# A helical minibinder against shikimate kinase

The target is shikimate kinase from Flavobacteriaceae.

Target sequence: MKIVLIGYMGSGKSSVGNKLAEVLKIPFKDMDAEIEKNEGISISKIFSEKGEIYFRKVENRVLKKILTQSEAFVLATGGGTPCYGDSMDFILEQDDVVTVYLKTPLEVLTMRLFSEKENRPLLTHLKTEEDLNDFIRKHLFERGFYYNQSEMIIDVGSEKIVKTVEKILLKLF

Starting binder: NREELLRRYKKLMKRAADLYEIIQKIYKEAQETGSEEAMKELDRFLQLQERIFERIEALRRALEEQ

Co-folded model of the target and the binder:
């Protein structure tokens, strides 16, 4: 059983993914870490030195390599991972993959990302919370086409990570 | 439709097999530690197993009515 967590940046994919993997007694994998491992350099360096087109090709290739392995795991994807090329179609075609969209309210995403925006290159130019909210709304509208194809859609509020994991377990079993 | 019911049945059967393997790991951990937390986790997962078996049985009956 492979569980693929999908959602916008700031939705909690890594923290939920780690706890879910712990509870299920299977490994946790992070898509950014797997890409960095494959390339030998950081995500930031890949973008600056080789560009986004190259990054999306590597992301697609690494994703397919991970999903064709025989072992079980929980995979936290990047916010863009399902949104490019044939990546979402490939994920959905795997019989042993369960897709889980962590659907976080726009207001919650805005609040979390506003406190973190200086650490996220895509967001540093957005000066006000209103500007960030508007950017996220438009960006999420575009990406929502892919996210909403997930088998499970988990509405995530301000609740504890344990409660989100419980919701996932009840839908799995 | 029958095709959709069969697809869901097969999916839940695979998940029940995965859950069995998870329960074996949790059971072993509970025996080794004897902790109250491990016993509560075991009970939680045994309830999930009962739940998925009921869902599988419901799908099996629906398929037989076809």
């Amino acid at each position: 059983m492979k569980i693929v967590l999908i959602g916008y940046m700031g939705s909690g994919k890594s923290s939920v993914g780690n706890k879910l993997a712990e509870v299920l007694k299977i490994p946790f994998k992070d898509m950014d870490a797997e890409i960095e491992k494959n390339e030998g350099i950081s995500i930031s360096k890949i973008f600056s030195e080789k560009g986004e087109i190259y990054f999306r090709k590597v992301e697609n290739r690494v994703l397919k390599k991970i999903l064709t392995q025989s072992e079980a795991f929980v995979l936290a994807t990047g916010g863009g991972t399902p949104c490019y090329g044939d990546s979402m179609d490939f994920i959905l075609e795997q019989d042993d993959v369960v897709t889980v969209y962590l659907k976080t309210p726009l207001e919650v995403l805005t609040m979390r990302l506003f406190s973190e925006k200086e650490n996220r290159p895509l967001l540093t130019h957005l000066k006000t919370e209103e500007d960030l909210n508007d950017f996220i709304r438009k960006h999420l509208f575009e990406r929502g086409f892919y996210y909403n194809q997930s088998e499970m859609i988990i509405d995530v509020g301000s609740e504890k990570i344990v409660k989100t994991v419980e919701k996932i377990l009840l839908k799995l079993f | 439709n029958r095709e959709e019911l069969l697809r869901r049945y097969k999916k839940l059967m695979k998940r029940a097999a995965d859950l069995y393997e998870i329960i074996q790991k949790i059971y072993k951990e509970a025996q080794e530690t004897g902790s109250e937390e491990a016993m509560k986790e075991l009970d939680r997962f045994l309830q999930l197993q009962e739940r998925i078996f009921e869902r599988i049985e419901a799908l099996r009956r629906a398929l037989e009515e076809q």

All structures and outcomes described here are predictions from computation, and none has been checked by experiment.

## Contacts on the two binder helices

The first variant, p.Phe45Leu, is computed to be strongly unfavorable compared with its parent, the best design so far (here, the starting binder). Phe45, on the binder's second helix, rests against target Val23, whereas leucine makes no lasting contact. On the first helix, binder Lys25 also loses its hold on the target's own Lys25. Leucine is hydrophobic too, but it probably lacks the ring's reach.

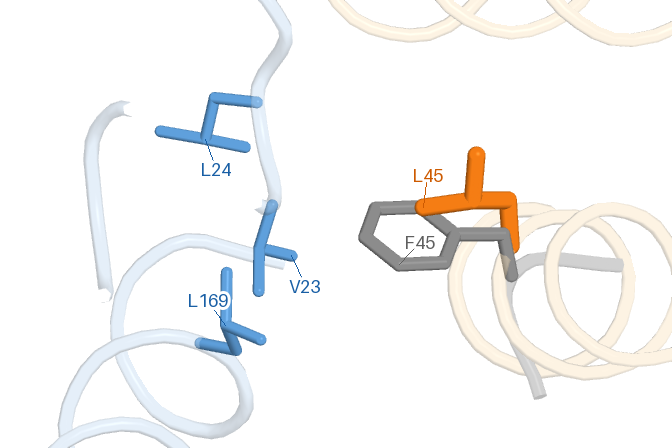
The p.Phe45Leu change near target Val23, Leu24 and Leu169, with the old side chain in gray, the new one in orange and target residues in blue. The close-ups each come from a single predicted structure, whose polar contacts are dashed; only those that persist from model to model count as bonds in the text.

With p.Arg15Val + p.Glu41Phe, the modelled interaction gets far weaker. The parent's Arg15, on the first helix, forms a salt bridge with target Glu151 and lies against Leu172 and Phe173 at the target's C-terminus. Glu41, on the second helix, only grazes target Val23 and Lys25. The variant cannot be placed reliably on the target, and the blame cannot be divided between its changes.

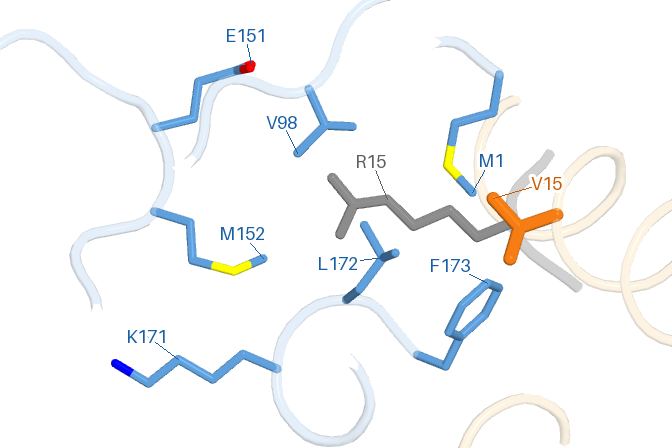
The p.Arg15Val change, shown with target Glu151, Leu172 and Phe173.

The conservative swap p.Lys14Arg is predicted to be neutral. Lys14 on the first helix just brushes target Asp95, and arginine makes a hydrogen bond to that residue's backbone. An exposed bond like this may do little more than replace one to water. The parent keeps its lysine.

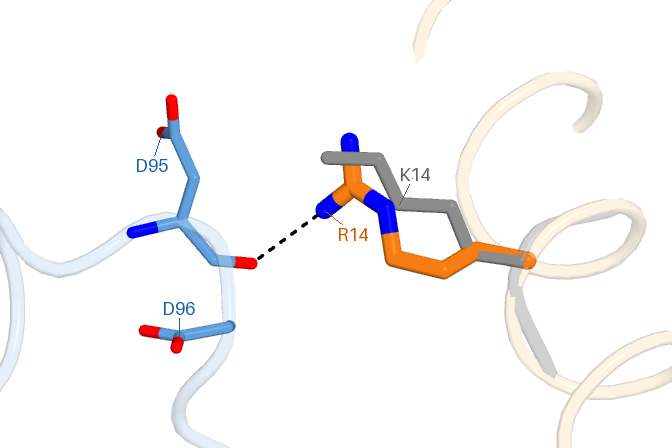
The p.Lys14Arg change beside target Asp95 and Asp96.

Next comes p.Asp43Ser, which is expected to help and becomes the new parent. Neither side chain at this position on the second helix stays in contact with the target, so the contacts do not explain the gain.

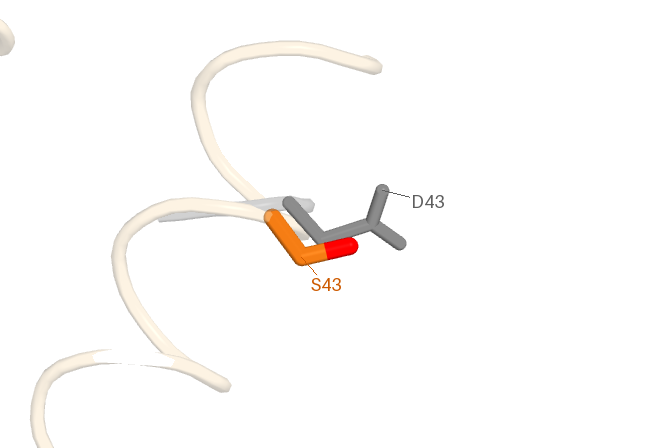
The p.Asp43Ser change, with no target residue near enough to draw.

Back on the first helix, p.Arg15Gln is predicted to be highly deleterious and is dropped. Arginine's salt bridge to target Glu151 disappears, and glutamine only skims target Met1, Val98, Leu172 and Phe173. Binder Lys11 gains a hydrogen bond to the backbone of target Val97. The likely problem is that glutamine gives up arginine's contacts without forming a firm one of its own.

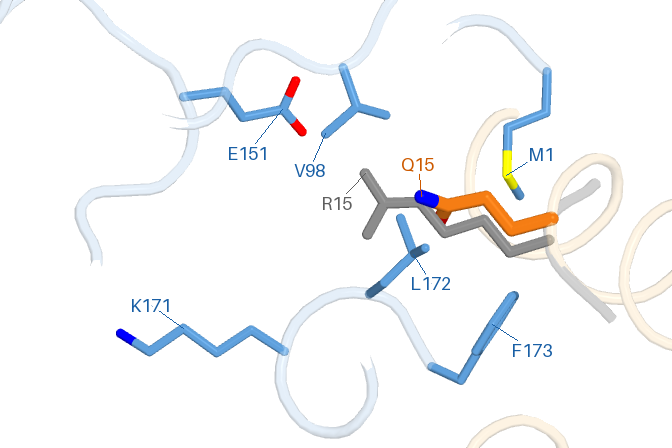
The p.Arg15Gln change among target Met1, Val98, Glu151, Leu172 and Phe173.

## Around target Val23 and the C-terminus

The p.Glu41Leu variant is expected to be a stronger binder, and the change is carried forward. In the current parent, Glu41 forms a salt bridge with target Lys25. Leucine trades this for nonpolar contact with target Val23, and nearby binder Phe45 now also reaches target Leu169. Extending a hydrophobic cluster is plausibly worth more here than an ion pair at its edge.

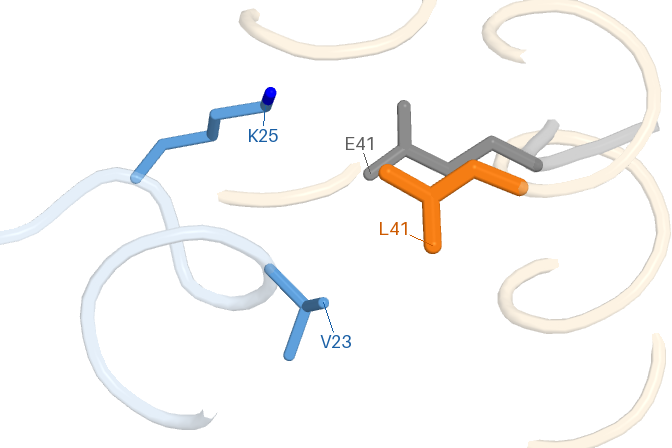
The p.Glu41Leu change next to target Val23 and Lys25.

Further along the second helix, p.Ile52Thr is computed to be unfavorable, so isoleucine stays. Ile52 leans on target Phe173, and their backbones share a hydrogen bond. Threonine still bonds to that backbone but loses the packing, which suggests that the terminal phenylalanine needs a nonpolar neighbor.

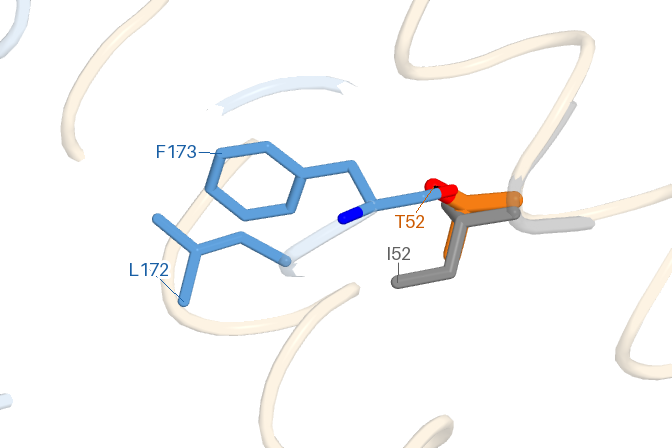
The p.Ile52Thr change beside target Leu172 and Phe173.

The pair p.Arg15Glu + p.Glu29Ser is expected to hurt badly. Both residues are on the first helix, where they originally form salt bridges to target Glu151 and Lys25, respectively. The variant adopts a different pose, in which Glu15 has no stable partner and Ser29 hydrogen-bonds to target Ser44. Repulsion from target Glu151 could be a factor, although the charge reversal is not tested alone.

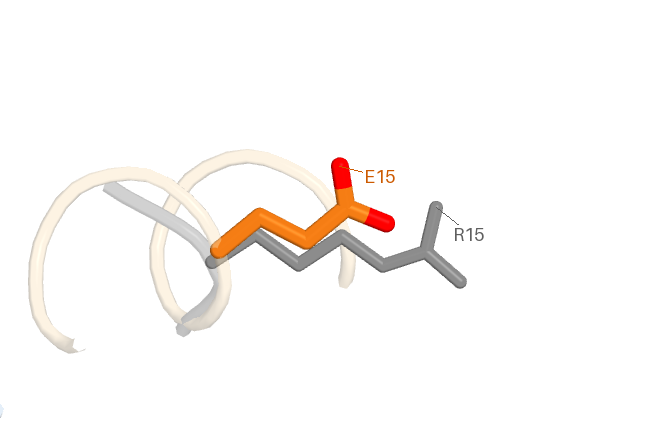
The p.Arg15Glu change with the old binder overlaid on the new pose, where no target residue is close enough to show.

## The middle of the first helix and its neighbors

For p.Asp18Phe + p.Ile22Thr, the modelled interaction gets stronger, and both changes enter the parent. Asp18 touches only target Met1, while phenylalanine spreads across target Met1, Leu24, Ile26 and Phe173. Thr22 keeps the contact that isoleucine had with target Leu24. An aromatic ring should suit this greasy patch better than a carboxylate, but neither change is isolated, so the credit belongs to the pair.

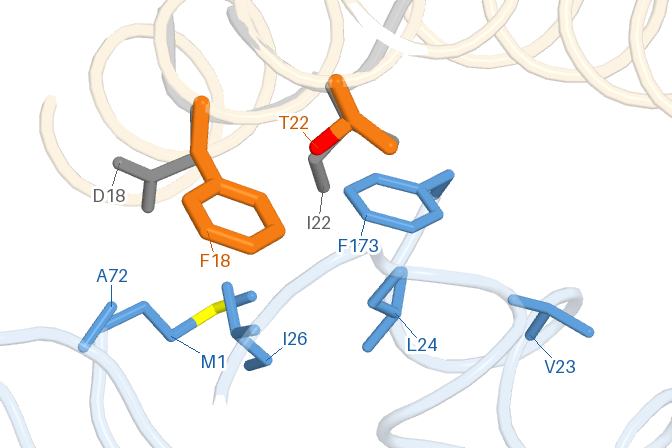
The p.Asp18Phe + p.Ile22Thr changes, with target Met1, Leu24, Ile26 and Phe173.

In this background, p.Arg15Asn is predicted to be neutral and is not adopted. Besides its earlier contacts, the parent's Arg15 now hydrogen-bonds to the backbone of target Leu172. Asparagine loses the salt bridge to target Glu151, but preserves that backbone bond and nestles against target Met1 and Phe173. The positive charge therefore seems dispensable when other contacts hold. Glutamine made no such bond, though it was tried in an earlier parent.

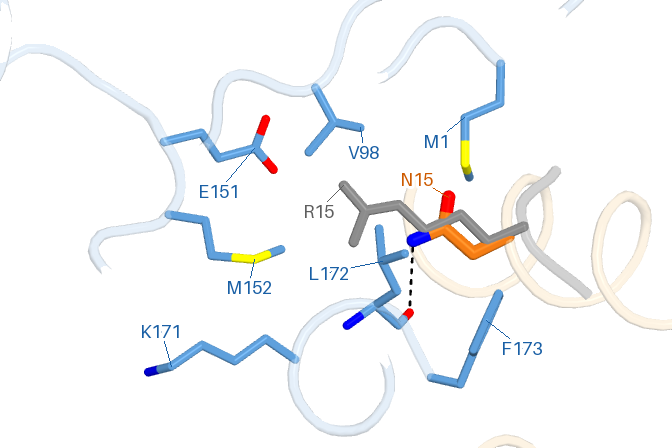
The p.Arg15Asn change near target Met1, Glu151, Leu172 and Phe173.

Combining p.Arg15Phe + p.Leu19Trp is computed to be very unfavorable. In the parent, Arg15 and Leu19 lie a helical turn apart and both touch target Phe173. The variant has no trustworthy binding pose. Two bulky rings may crowd the target's C-terminus, and phenylalanine cannot supply arginine's polar bonds, but either change could be responsible.

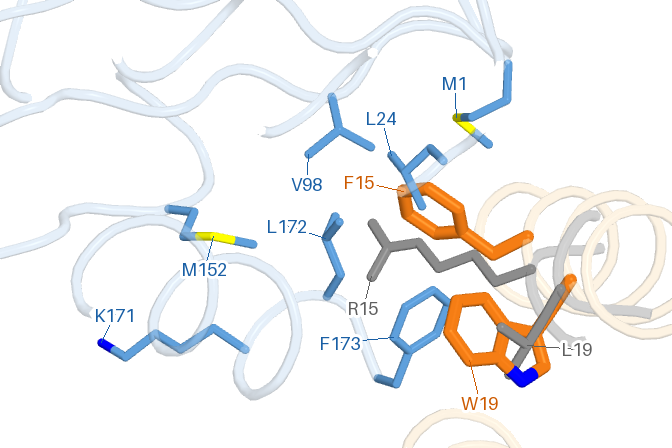
The p.Arg15Phe + p.Leu19Trp changes around target Met1, Leu24, Leu172 and Phe173.

## Along the edges of the interface

The variant p.Leu12Arg + p.Leu41Tyr is expected to be a weaker binder than its parent. On the first helix, Arg12 turns leucine's marginal contact with target Leu172 into a hydrogen bond to its backbone. Tyr41 meets target Val23, as leucine did. However, binder Phe45 loses target Leu169, and binder Arg55 shifts its hydrogen bond from the backbone of target Phe173 to that of Leu170. One or both changes may unsettle the second helix, and neither is kept.

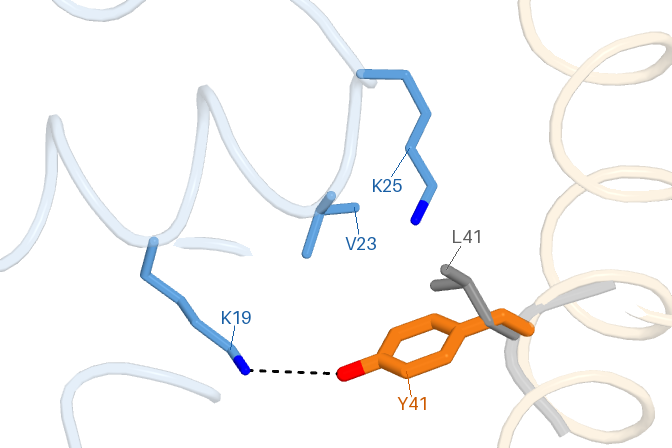
The p.Leu41Tyr change, shown with target Lys19, Val23 and Lys25.

Introducing p.Arg15Asp + p.Arg51Asp is predicted to be severely deleterious. Asp15 touches target Met1 and Phe173 but lacks arginine's bonds to Glu151 and Leu172. On the second helix, Arg51 had lain along target Leu170 and Phe173 and bonded to the Leu170 backbone, all of which aspartate loses.

The damage spreads to other binder residues: Lys11 loses its salt bridge to target Glu151, Phe18 leaves target Leu24, and Ile52 loses its backbone bond to target Phe173. Acidic side chains probably sit poorly near Glu151 and the target's terminal carboxylate, though their separate effects are unknown.

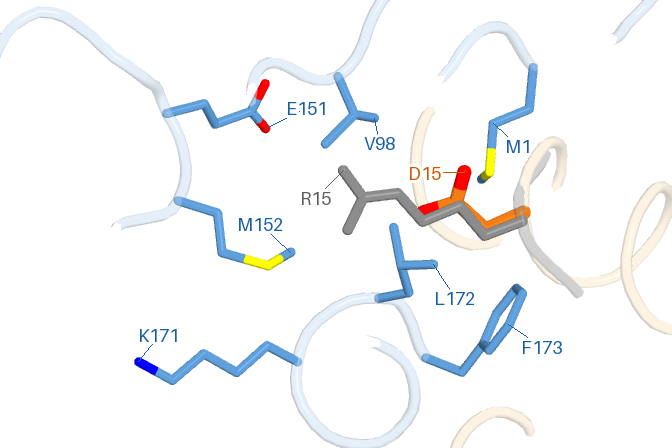
The p.Arg15Asp change among target Met1, Glu151, Leu172 and Phe173.

With p.Glu29Gln, the modelled interaction is essentially unchanged, and the parent retains glutamate. The salt bridge to target Lys25 becomes a hydrogen bond to the same residue, so a neutral polar partner appears to be enough.

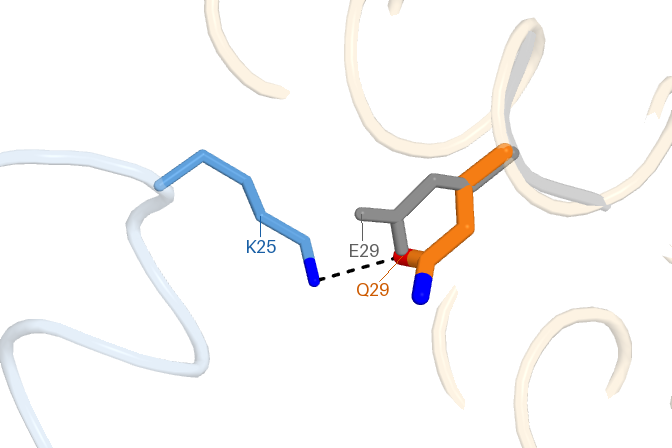
The p.Glu29Gln change beside target Lys25.

## Facing the target's C-terminal helix

The change p.Leu48Lys is expected to hurt and is set aside. Leu48, on the second helix, sits against target Leu169 and Phe173. Lysine keeps those contacts and adds a salt bridge to target Glu166, but binder Leu41 loses target Val23 and binder Arg51 loses target Phe173. The new ion pair seems to come at the expense of the surrounding packing.

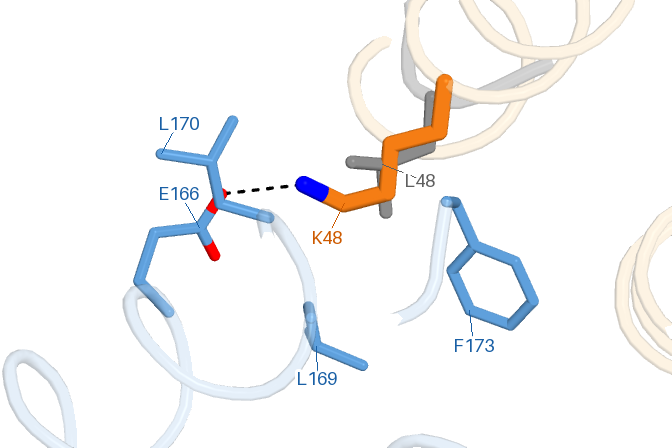
The p.Leu48Lys change with target Glu166, Leu169, Leu170 and Phe173.

One helical turn away, p.Phe45Ile is computed to be unfavorable. Phe45 in this parent spans target Val23, Leu24 and Leu169, while isoleucine makes only faint contact with Val23. A new hydrogen bond from binder Thr22 to the backbone of target Leu24 does not make up the difference. As with leucine, the smaller side chain probably leaves the site underfilled.

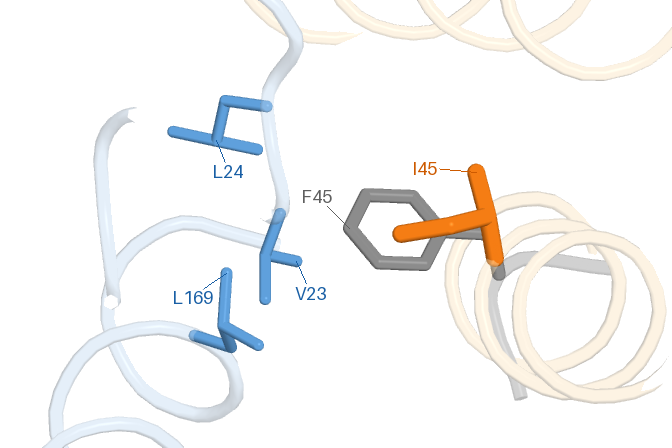
The p.Phe45Ile change facing target Val23, Leu24 and Leu169.

The p.Lys25Arg + p.Phe45Tyr variant is expected to be a much weaker binder. Binder Lys25 lies along target Lys25 and hydrogen-bonds to its backbone, whereas arginine only hovers near target Leu24, Lys25 and Ile26. Tyr45 keeps target Val23 and Leu24 and bonds to the Val23 backbone, but loses Leu169. Both positions give something up, so tyrosine alone cannot be blamed.

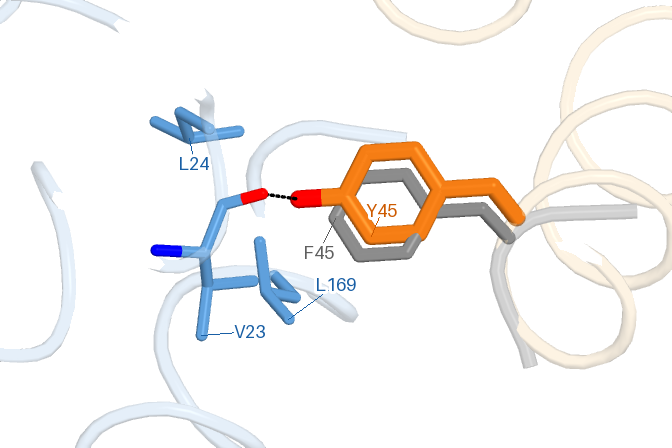
The p.Phe45Tyr change against target Val23, Leu24 and Leu169.

## The whole interface

The best design overall carries p.Asp18Phe + p.Ile22Thr + p.Glu41Leu + p.Asp43Ser. It is expected to be a far stronger binder than the starting design, and its interface is predicted with confidence.

Final binder: NREELLRRYKKLMKRAAFLYETIQKIYKEAQETGSEEAMKLLSRFLQLQERIFERIEALRRALEEQ

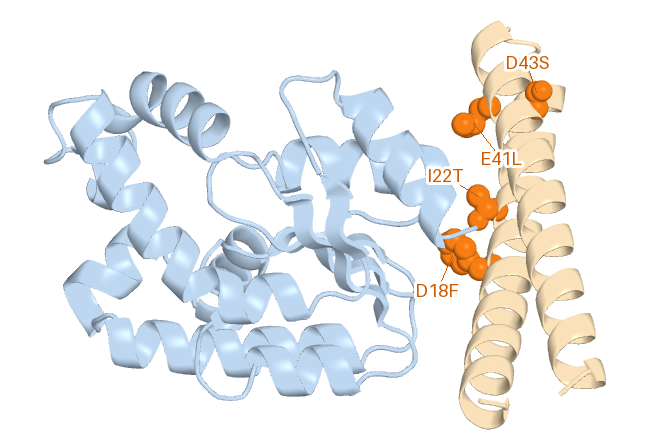
The final complex, with the target in pale blue, the binder in pale orange and side chains that differ from the start as orange spheres.

## What this target wants from a binder

The predictions favor hydrophobic coverage of the patch where the target's N- and C-terminal regions meet. Binder Phe18, Leu19, Leu48 and Ile52 surround target Phe173, with Phe18 also covering Met1, Leu24 and Ile26. Binder Phe45 spans target Val23, Leu24 and Leu169, supported by Leu41 at Val23 and Thr22 at Leu24. Serine is preferred to aspartate at binder position 43, for reasons the contacts do not reveal.

Around this core, the favored design uses long basic side chains. Binder Lys11 and Arg15 pair with target Glu151, and Arg44 with target Glu166. Binder Lys25, Arg51 and Arg55 bond to the target backbone at Lys25, Leu170 and Phe173, respectively. There is some latitude: asparagine can serve at binder position 15, apparently by keeping the bond to target Leu172, and glutamine can serve at 29.

The predictions argue against smaller aliphatic residues at binder position 45, polar or charged replacements at 48 and 52, and glutamine at 15. Combinations that put acids at 15 and 51, or bulky rings at 15 and 19, also fare poorly. On this surface, a new hydrogen bond or salt bridge is not expected to pay if it costs hydrophobic packing.